# Fitting a nanobody around a proline

A proline, with its small, rigid ring, sits in a helix of our target, a DUF1330 domain-containing protein from Chloroflexota. Around it lie glutamates, arginines and exposed backbone. The binder is a nanobody, and each variant adds mutations to the best design so far. All structures and binding verdicts here come from computation, with no experiment behind them.

Target sequence: MEPHAQGSDTGKTAYLVGDIEVTDPEKYGEYASGVPETVAAYGGKYLVRGVSGEVLEGLWQPNRLVVLEFESMERAKAWYDSPEYADLKKIRQNASIGNLIFADGA

Starting nanobody: QVKLEESGGGLVQAGRSLRLSCAASEHLSDYDVVGWFRQAPGKERESVAVINNSGGRKSYADSVKGRFTISRDNAKKTLYLQMNSLKPEDTAVYYCAAFRFDYGARASWGQGTQVTVSS

Numbering runs sequentially along each chain, without an antibody scheme. Mutations are always in the binder, and the residues they contact are the target's.

At the start, binder V33, F37, V50, F99 and F101 surround that proline, target P25. Binder D32, R45 and R57 form salt bridges with target R64, E26 and E21, respectively.

## CDR3 and the target helix

Problem: Binder F101 lies against target P25, Y28, G29, A32 and R64, while G104 grazes S33. What does F101D+G104K do?

Solution: It is predicted to diminish binding sharply. D101 forms salt bridges with target R49 and R64 but leaves the helix, K104 finds no lasting partner, and the nanobody shifts. The new charge pairs apparently cannot replace the ring's packing.

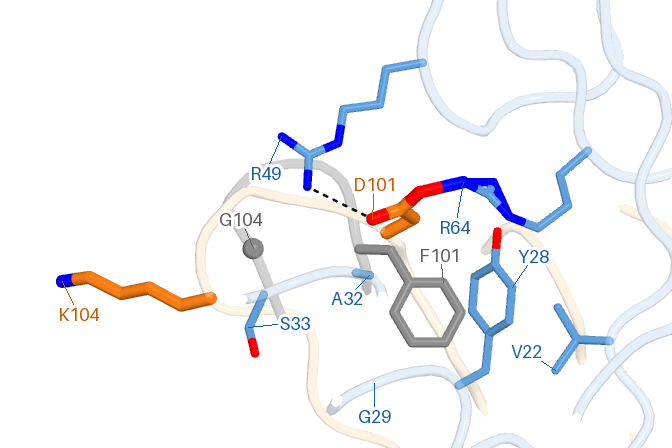
F101D+G104K near target Y28, R49 and R64, with old side chains gray, new ones orange and target residues blue. Throughout, dashed lines are the polar contacts of just the one model drawn; the description keeps to bonds found in a majority of the models.

Problem: Binder S29 has no stable contact, D102 skims target R49, and F101 covers the helix. How does S29K+F101D+D102R fare?

Solution: It scores below the start. K29 and R102 add no contacts, while D101 again trades the helix for the arginines and the binder moves. The shared F101D is the likely culprit.

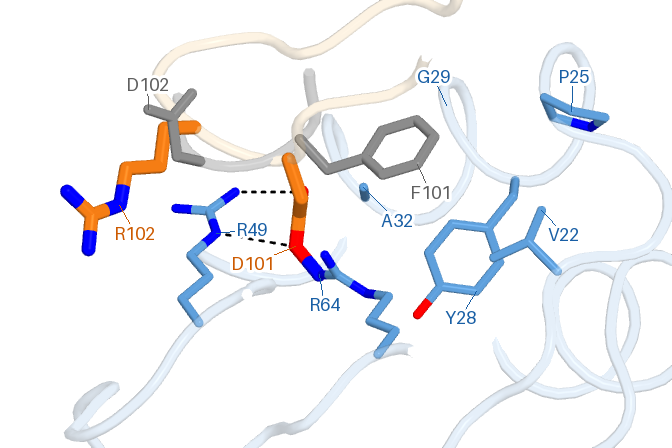
F101D+D102R beside target Y28, R49 and R64.

Problem: Binder S54 hydrogen-bonds to the backbone of target V51 and touches N63, and F101 rests on the helix. What about S54G+F101Y?

Solution: This variant is predicted to bind more tightly, and both mutations carry forward. Y101 keeps most of the ring's contacts and hydrogen-bonds to the backbone of target P25, while its own backbone bonds to R64. G54 hardly touches the target. A ring with a polar tip plausibly suits this spot, though the glycine may contribute too.

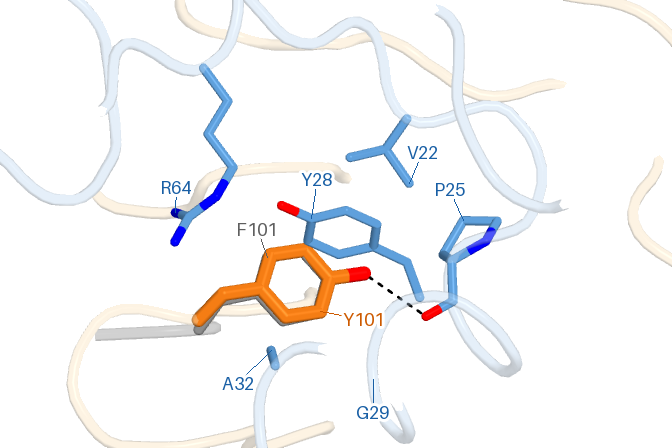
F101Y among target P25, Y28, G29, A32 and R64.

## CDR2 and the strand edge

Problem: Binder N52 touches target E21, V22 and N63 and hydrogen-bonds to the V22 backbone. G54 brushes P62 and N63. Does N52I+G54S help or hurt?

Solution: It is expected to hurt badly. S54 bonds to the target N63 backbone, but I52 makes only faint contact, and binder G55 loses its backbone bond to P62. Isoleucine has no polar group to offer V22, which probably matters.

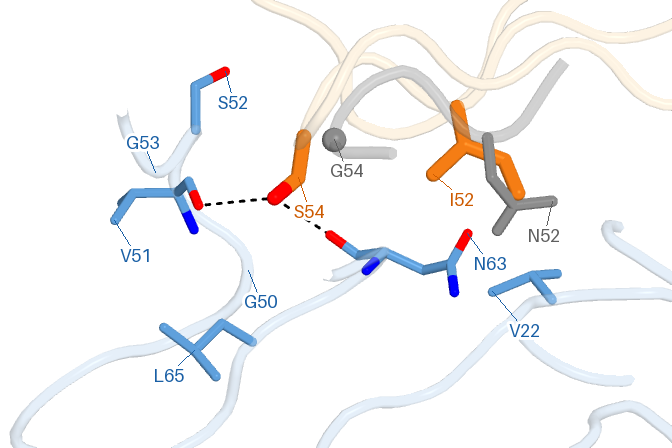
N52I+G54S near target V22, S52 and N63.

Problem: With binder N52 bonded to target V22 and Y103 just reaching R49, where does N52A+Y103W rank?

Solution: It ranks worse. A52 loses the hydrogen bond, and W103 remains peripheral, again pointing to the missing amide.

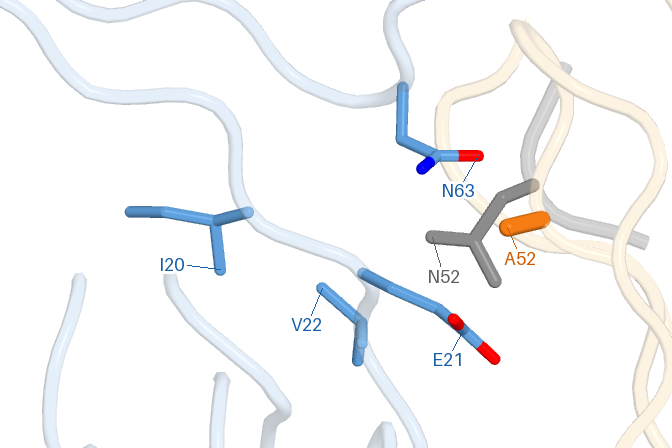
N52A beside target E21, V22 and N63.

Problem: Binder V50 touches target P25, N52 bonds to V22, and F99 meets P25 and E26. What happens with V50W+N52T+F99Y?

Solution: Predicted binding drops steeply. W50 takes over the bond to target V22, T52 touches only N63, and Y99 keeps the old contacts. Binder V33 loses V22 and G55 loses P62, suggesting that the bulky tryptophan or shorter threonine unsettles the loop.

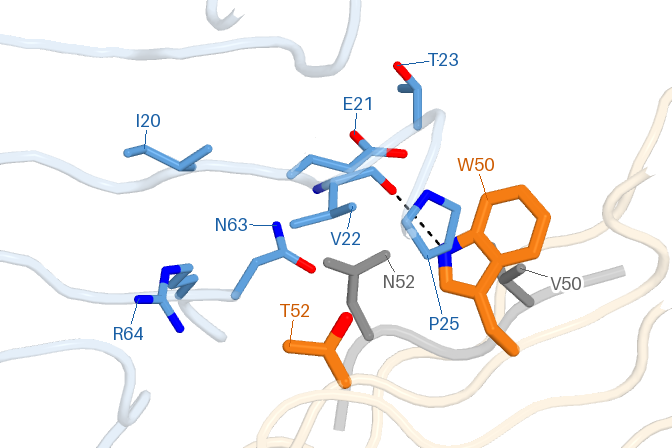
V50W+N52T near target V22, T23, P25 and N63.

Problem: Starting again from binder V50 on target P25 and N52 on V22, how does V50I+N52Y compare?

Solution: It scores below the best design so far. Y52 keeps the V22 bond and reaches target R64, but I50 leaves P25 and binder G55 loses P62. The V22 bond alone seems insufficient when the surrounding fit changes.

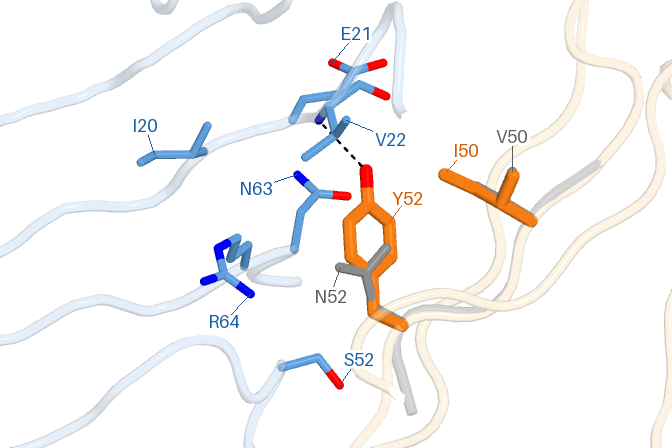
V50I+N52Y near target V22, N63 and R64, with the old binder overlaid on the new pose.

## The proline patch and the neighboring loops

Problem: Binder Y31 grazes target V51, S59 hydrogen-bonds to E21, and F99 covers P25 and E26. What follows from Y31W+S59D+F99R?

Solution: The variant ranks far worse, and its placement is too uncertain to read contacts from. An aspartate near target E21 could be repelled, and arginine may suit P25 poorly, but these are guesses.

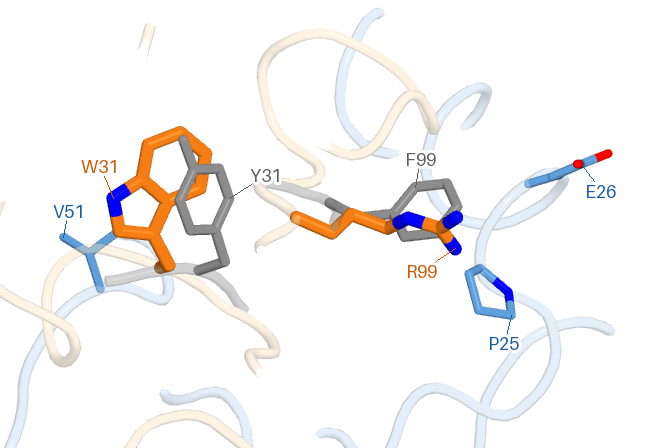
Y31W+F99R with target P25, E26 and V51.

Problem: Binder N53 has no regular partner, G54 skims target P62 and N63, and Y101 bonds to the P25 backbone. Is N53R+G54N+Y101F better or worse?

Solution: It is predicted to bind more weakly. R53 bonds to the backbone of target G50 and V51, while N54 stays marginal. F101 still packs but cannot bond to P25, and binder G55 loses P62. Either loss might outweigh the gains.

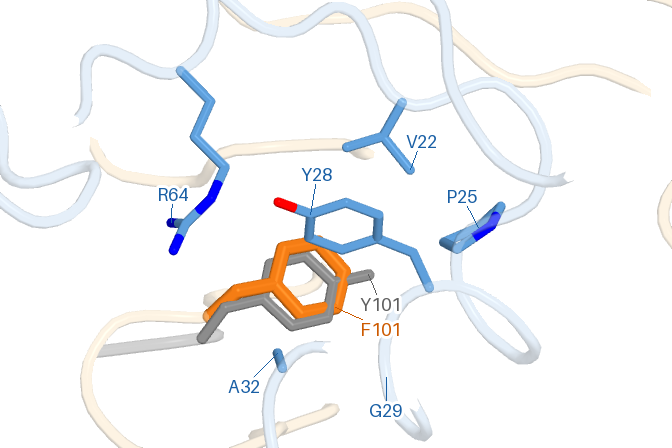
Y101F among target V22, P25, Y28 and R64.

Problem: Binder N52 bonds to target V22, N53 is unengaged, and G55 shares a backbone bond with P62. What does N52Q+N53T+G55S bring?

Solution: It is predicted to boost binding, and all three mutations carry forward. Q52 preserves the asparagine's contacts, and T53 stays unengaged. S55 keeps the P62 bond, touches target Q61 and hydrogen-bonds to N63, although binder S59 loses E21. Adding polar contacts while keeping both backbone bonds may explain the gain.

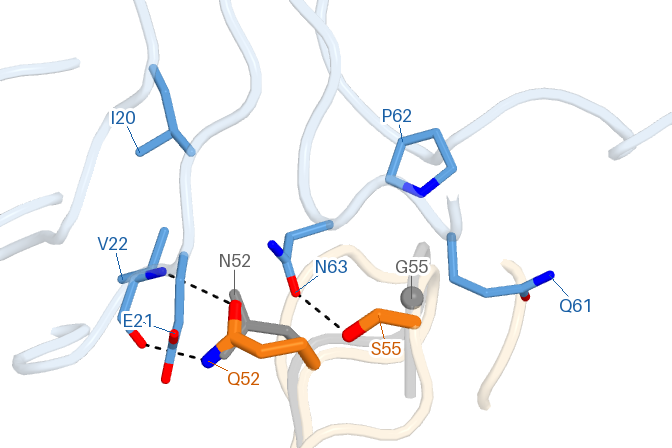
N52Q+G55S beside target V22, Q61, P62 and N63.

Problem: Binder F99 meets target P25 and E26, while Y101 spans V22, P25, Y28, G29, A32 and R64. How does F99Y+Y101L do?

Solution: It scores far below the best design so far. Y99 gains a hydrogen bond to target E26, but L101 loses P25, G29 and A32. Leucine probably covers too little of the helix.

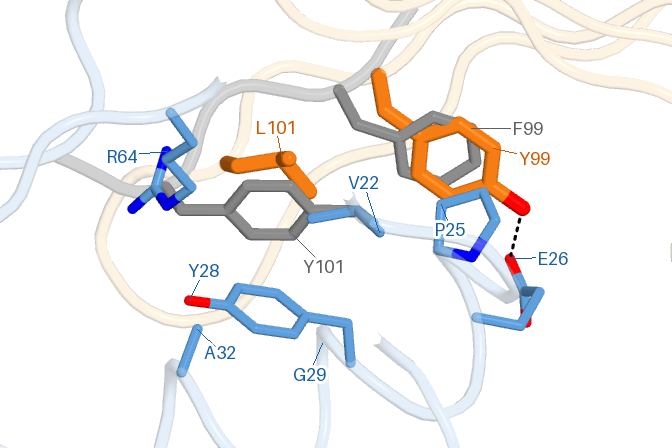
F99Y+Y101L near target P25, E26, Y28 and A32.

Problem: Binder V33 nestles against target V22 and P25, and G54 lightly touches S52, P62 and N63. Where does V33W+G54H land?

Solution: It is expected to hurt considerably. H54 contacts target S52, but W33 loses P25 and binder Q52 loses its V22 bond. The larger side chains may crowd the interface.

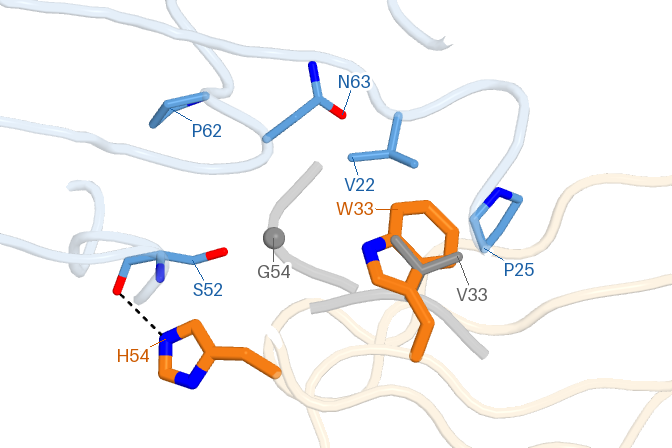
V33W+G54H near target V22, P25 and S52.

Problem: Binder D32 pairs with target R64, touches G50 and bonds to the V51 backbone. V33 and F99 both touch P25. What about D32P+V33A+F99Y?

Solution: This variant ranks much worse and yields no reliable binding geometry. Proline cannot form the salt bridge and alanine offers less packing surface, but the cause remains unresolved.

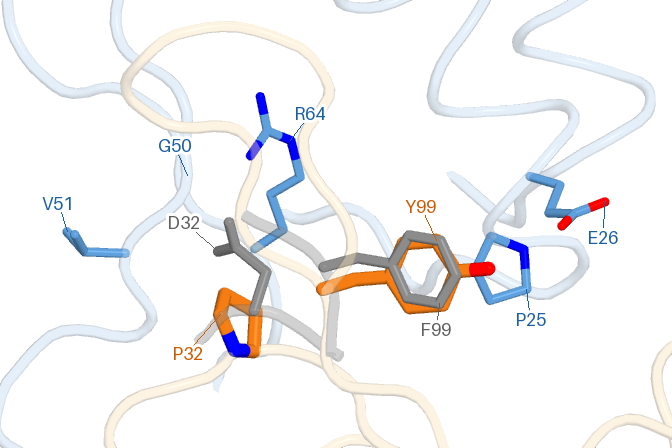
D32P+F99Y with target P25, E26, V51 and R64.

Problem: Binder Y101 lies across the helix, and G104 skims target A32, S33 and R49. What is the effect of Y101Q+G104V?

Solution: The predicted loss of binding is large. V104 touches target A32 and S33, but Q101 retains only its backbone bond to R64. The nanobody moves and binder D32 loses its salt bridge, consistent with the ring acting as an anchor.

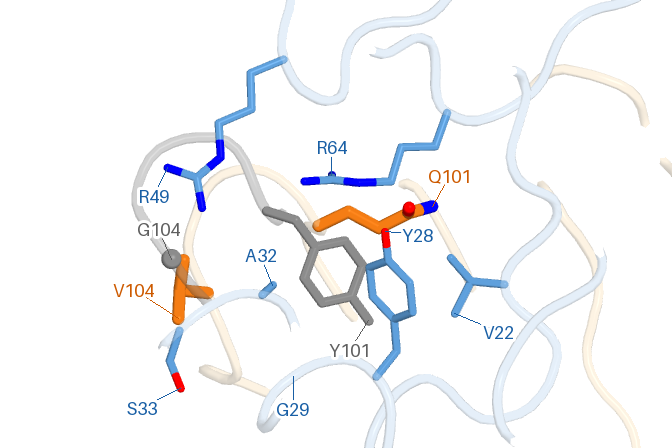
Y101Q+G104V near target Y28, A32, S33 and R64.

## The charged rim

Problem: Binder R57 forms a salt bridge with target E21, while Y31 grazes V51 and D102 grazes R49. How does Y31G+R57Y+D102Q rank?

Solution: It ranks worse. Y57 touches target E21 without pairing charges, and Q102 stays marginal. The G31 backbone bonds to target R64, but binder D32 loses its bridge there. Giving up these salt bridges is a plausible cost.

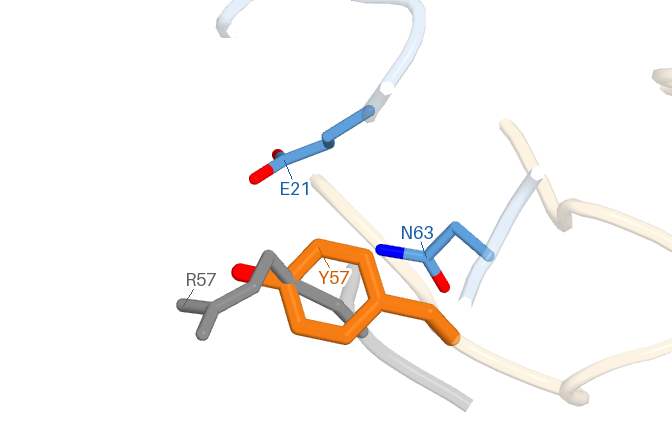
R57Y beside target E21 and N63.

Problem: Binder S55 bonds to target P62 and N63, R57 pairs with E21, and D102 skims R49. Does S55T+R57H+D102N help or hurt?

Solution: It is predicted to bind far more weakly. N102 bonds to the backbone of target R49 and G50, but T55 loses the P62 bond and H57 scarcely reaches E21. The shorter, mostly neutral histidine is probably a poor substitute for arginine.

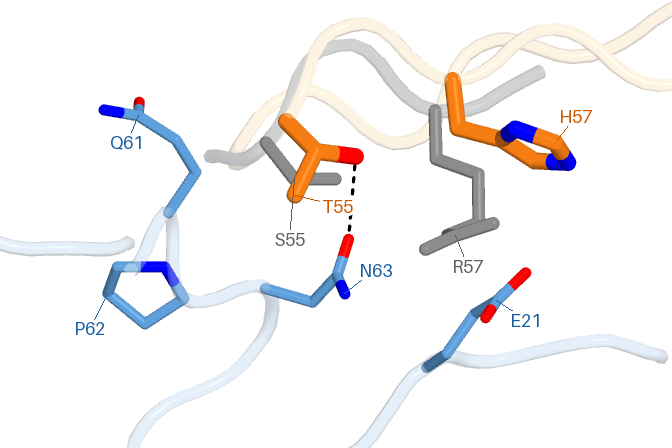
S55T+R57H near target E21, Q61, P62 and N63.

Problem: Binder D102 and G104 only brush the target around R49, and A105 touches G29. What does D102Y+G104D+A105Q change?

Solution: It ranks about level, and the mutations are not kept. Y102 rests against target R49, while D104 and Q105 make no lasting contact. This edge may be tolerant, or the gain and loss may cancel.

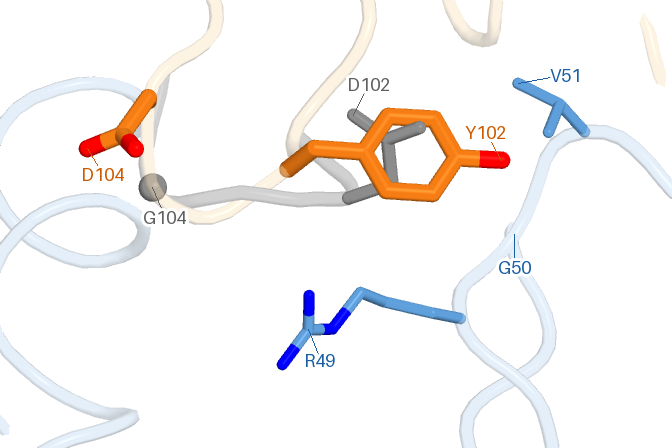
D102Y+G104D near target R49, G50 and V51, with the old binder overlaid on the new pose.

## What the target wants

The best design overall carries N52Q+N53T+S54G+G55S+F101Y. It ranks far better than the start, and its interface is predicted with confidence.

Final nanobody: QVKLEESGGGLVQAGRSLRLSCAASEHLSDYDVVGWFRQAPGKERESVAVIQTGSGRKSYADSVKGRFTISRDNAKKTLYLQMNSLKPEDTAVYYCAAFRYDYGARASWGQGTQVTVSS

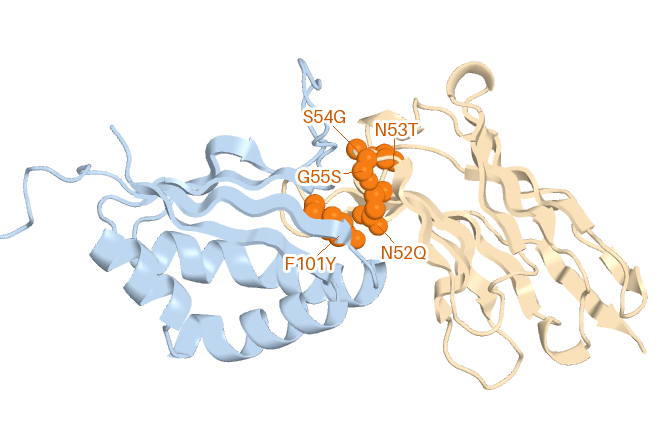
The final complex, with the target pale blue, the binder pale orange and side chains that differ from the start as orange spheres.

The predictions favor an aromatic ring at binder position 101, preferably tyrosine, lying over target Y28, G29 and A32 and bonding to the P25 backbone. Binder V33, F37 and F99 supply nonpolar surface around that proline. In CDR2, they favor an amide at 52 for the target V22 backbone, glycine at 54, and a small residue at 55, ideally serine, that keeps the P62 bond. Binder D32, R45 and R57 provide opposite charges for target R64, E26 and E21.

They disfavor variants that remove the ring at 101, the amide at 52 or the arginine at 57, or that put tryptophan at 33 or 50. Because mutations always come in groups, these preferences are inferences, best supported at 52 and 101. New contacts at the edge repeatedly fail to make up for losses at these central positions.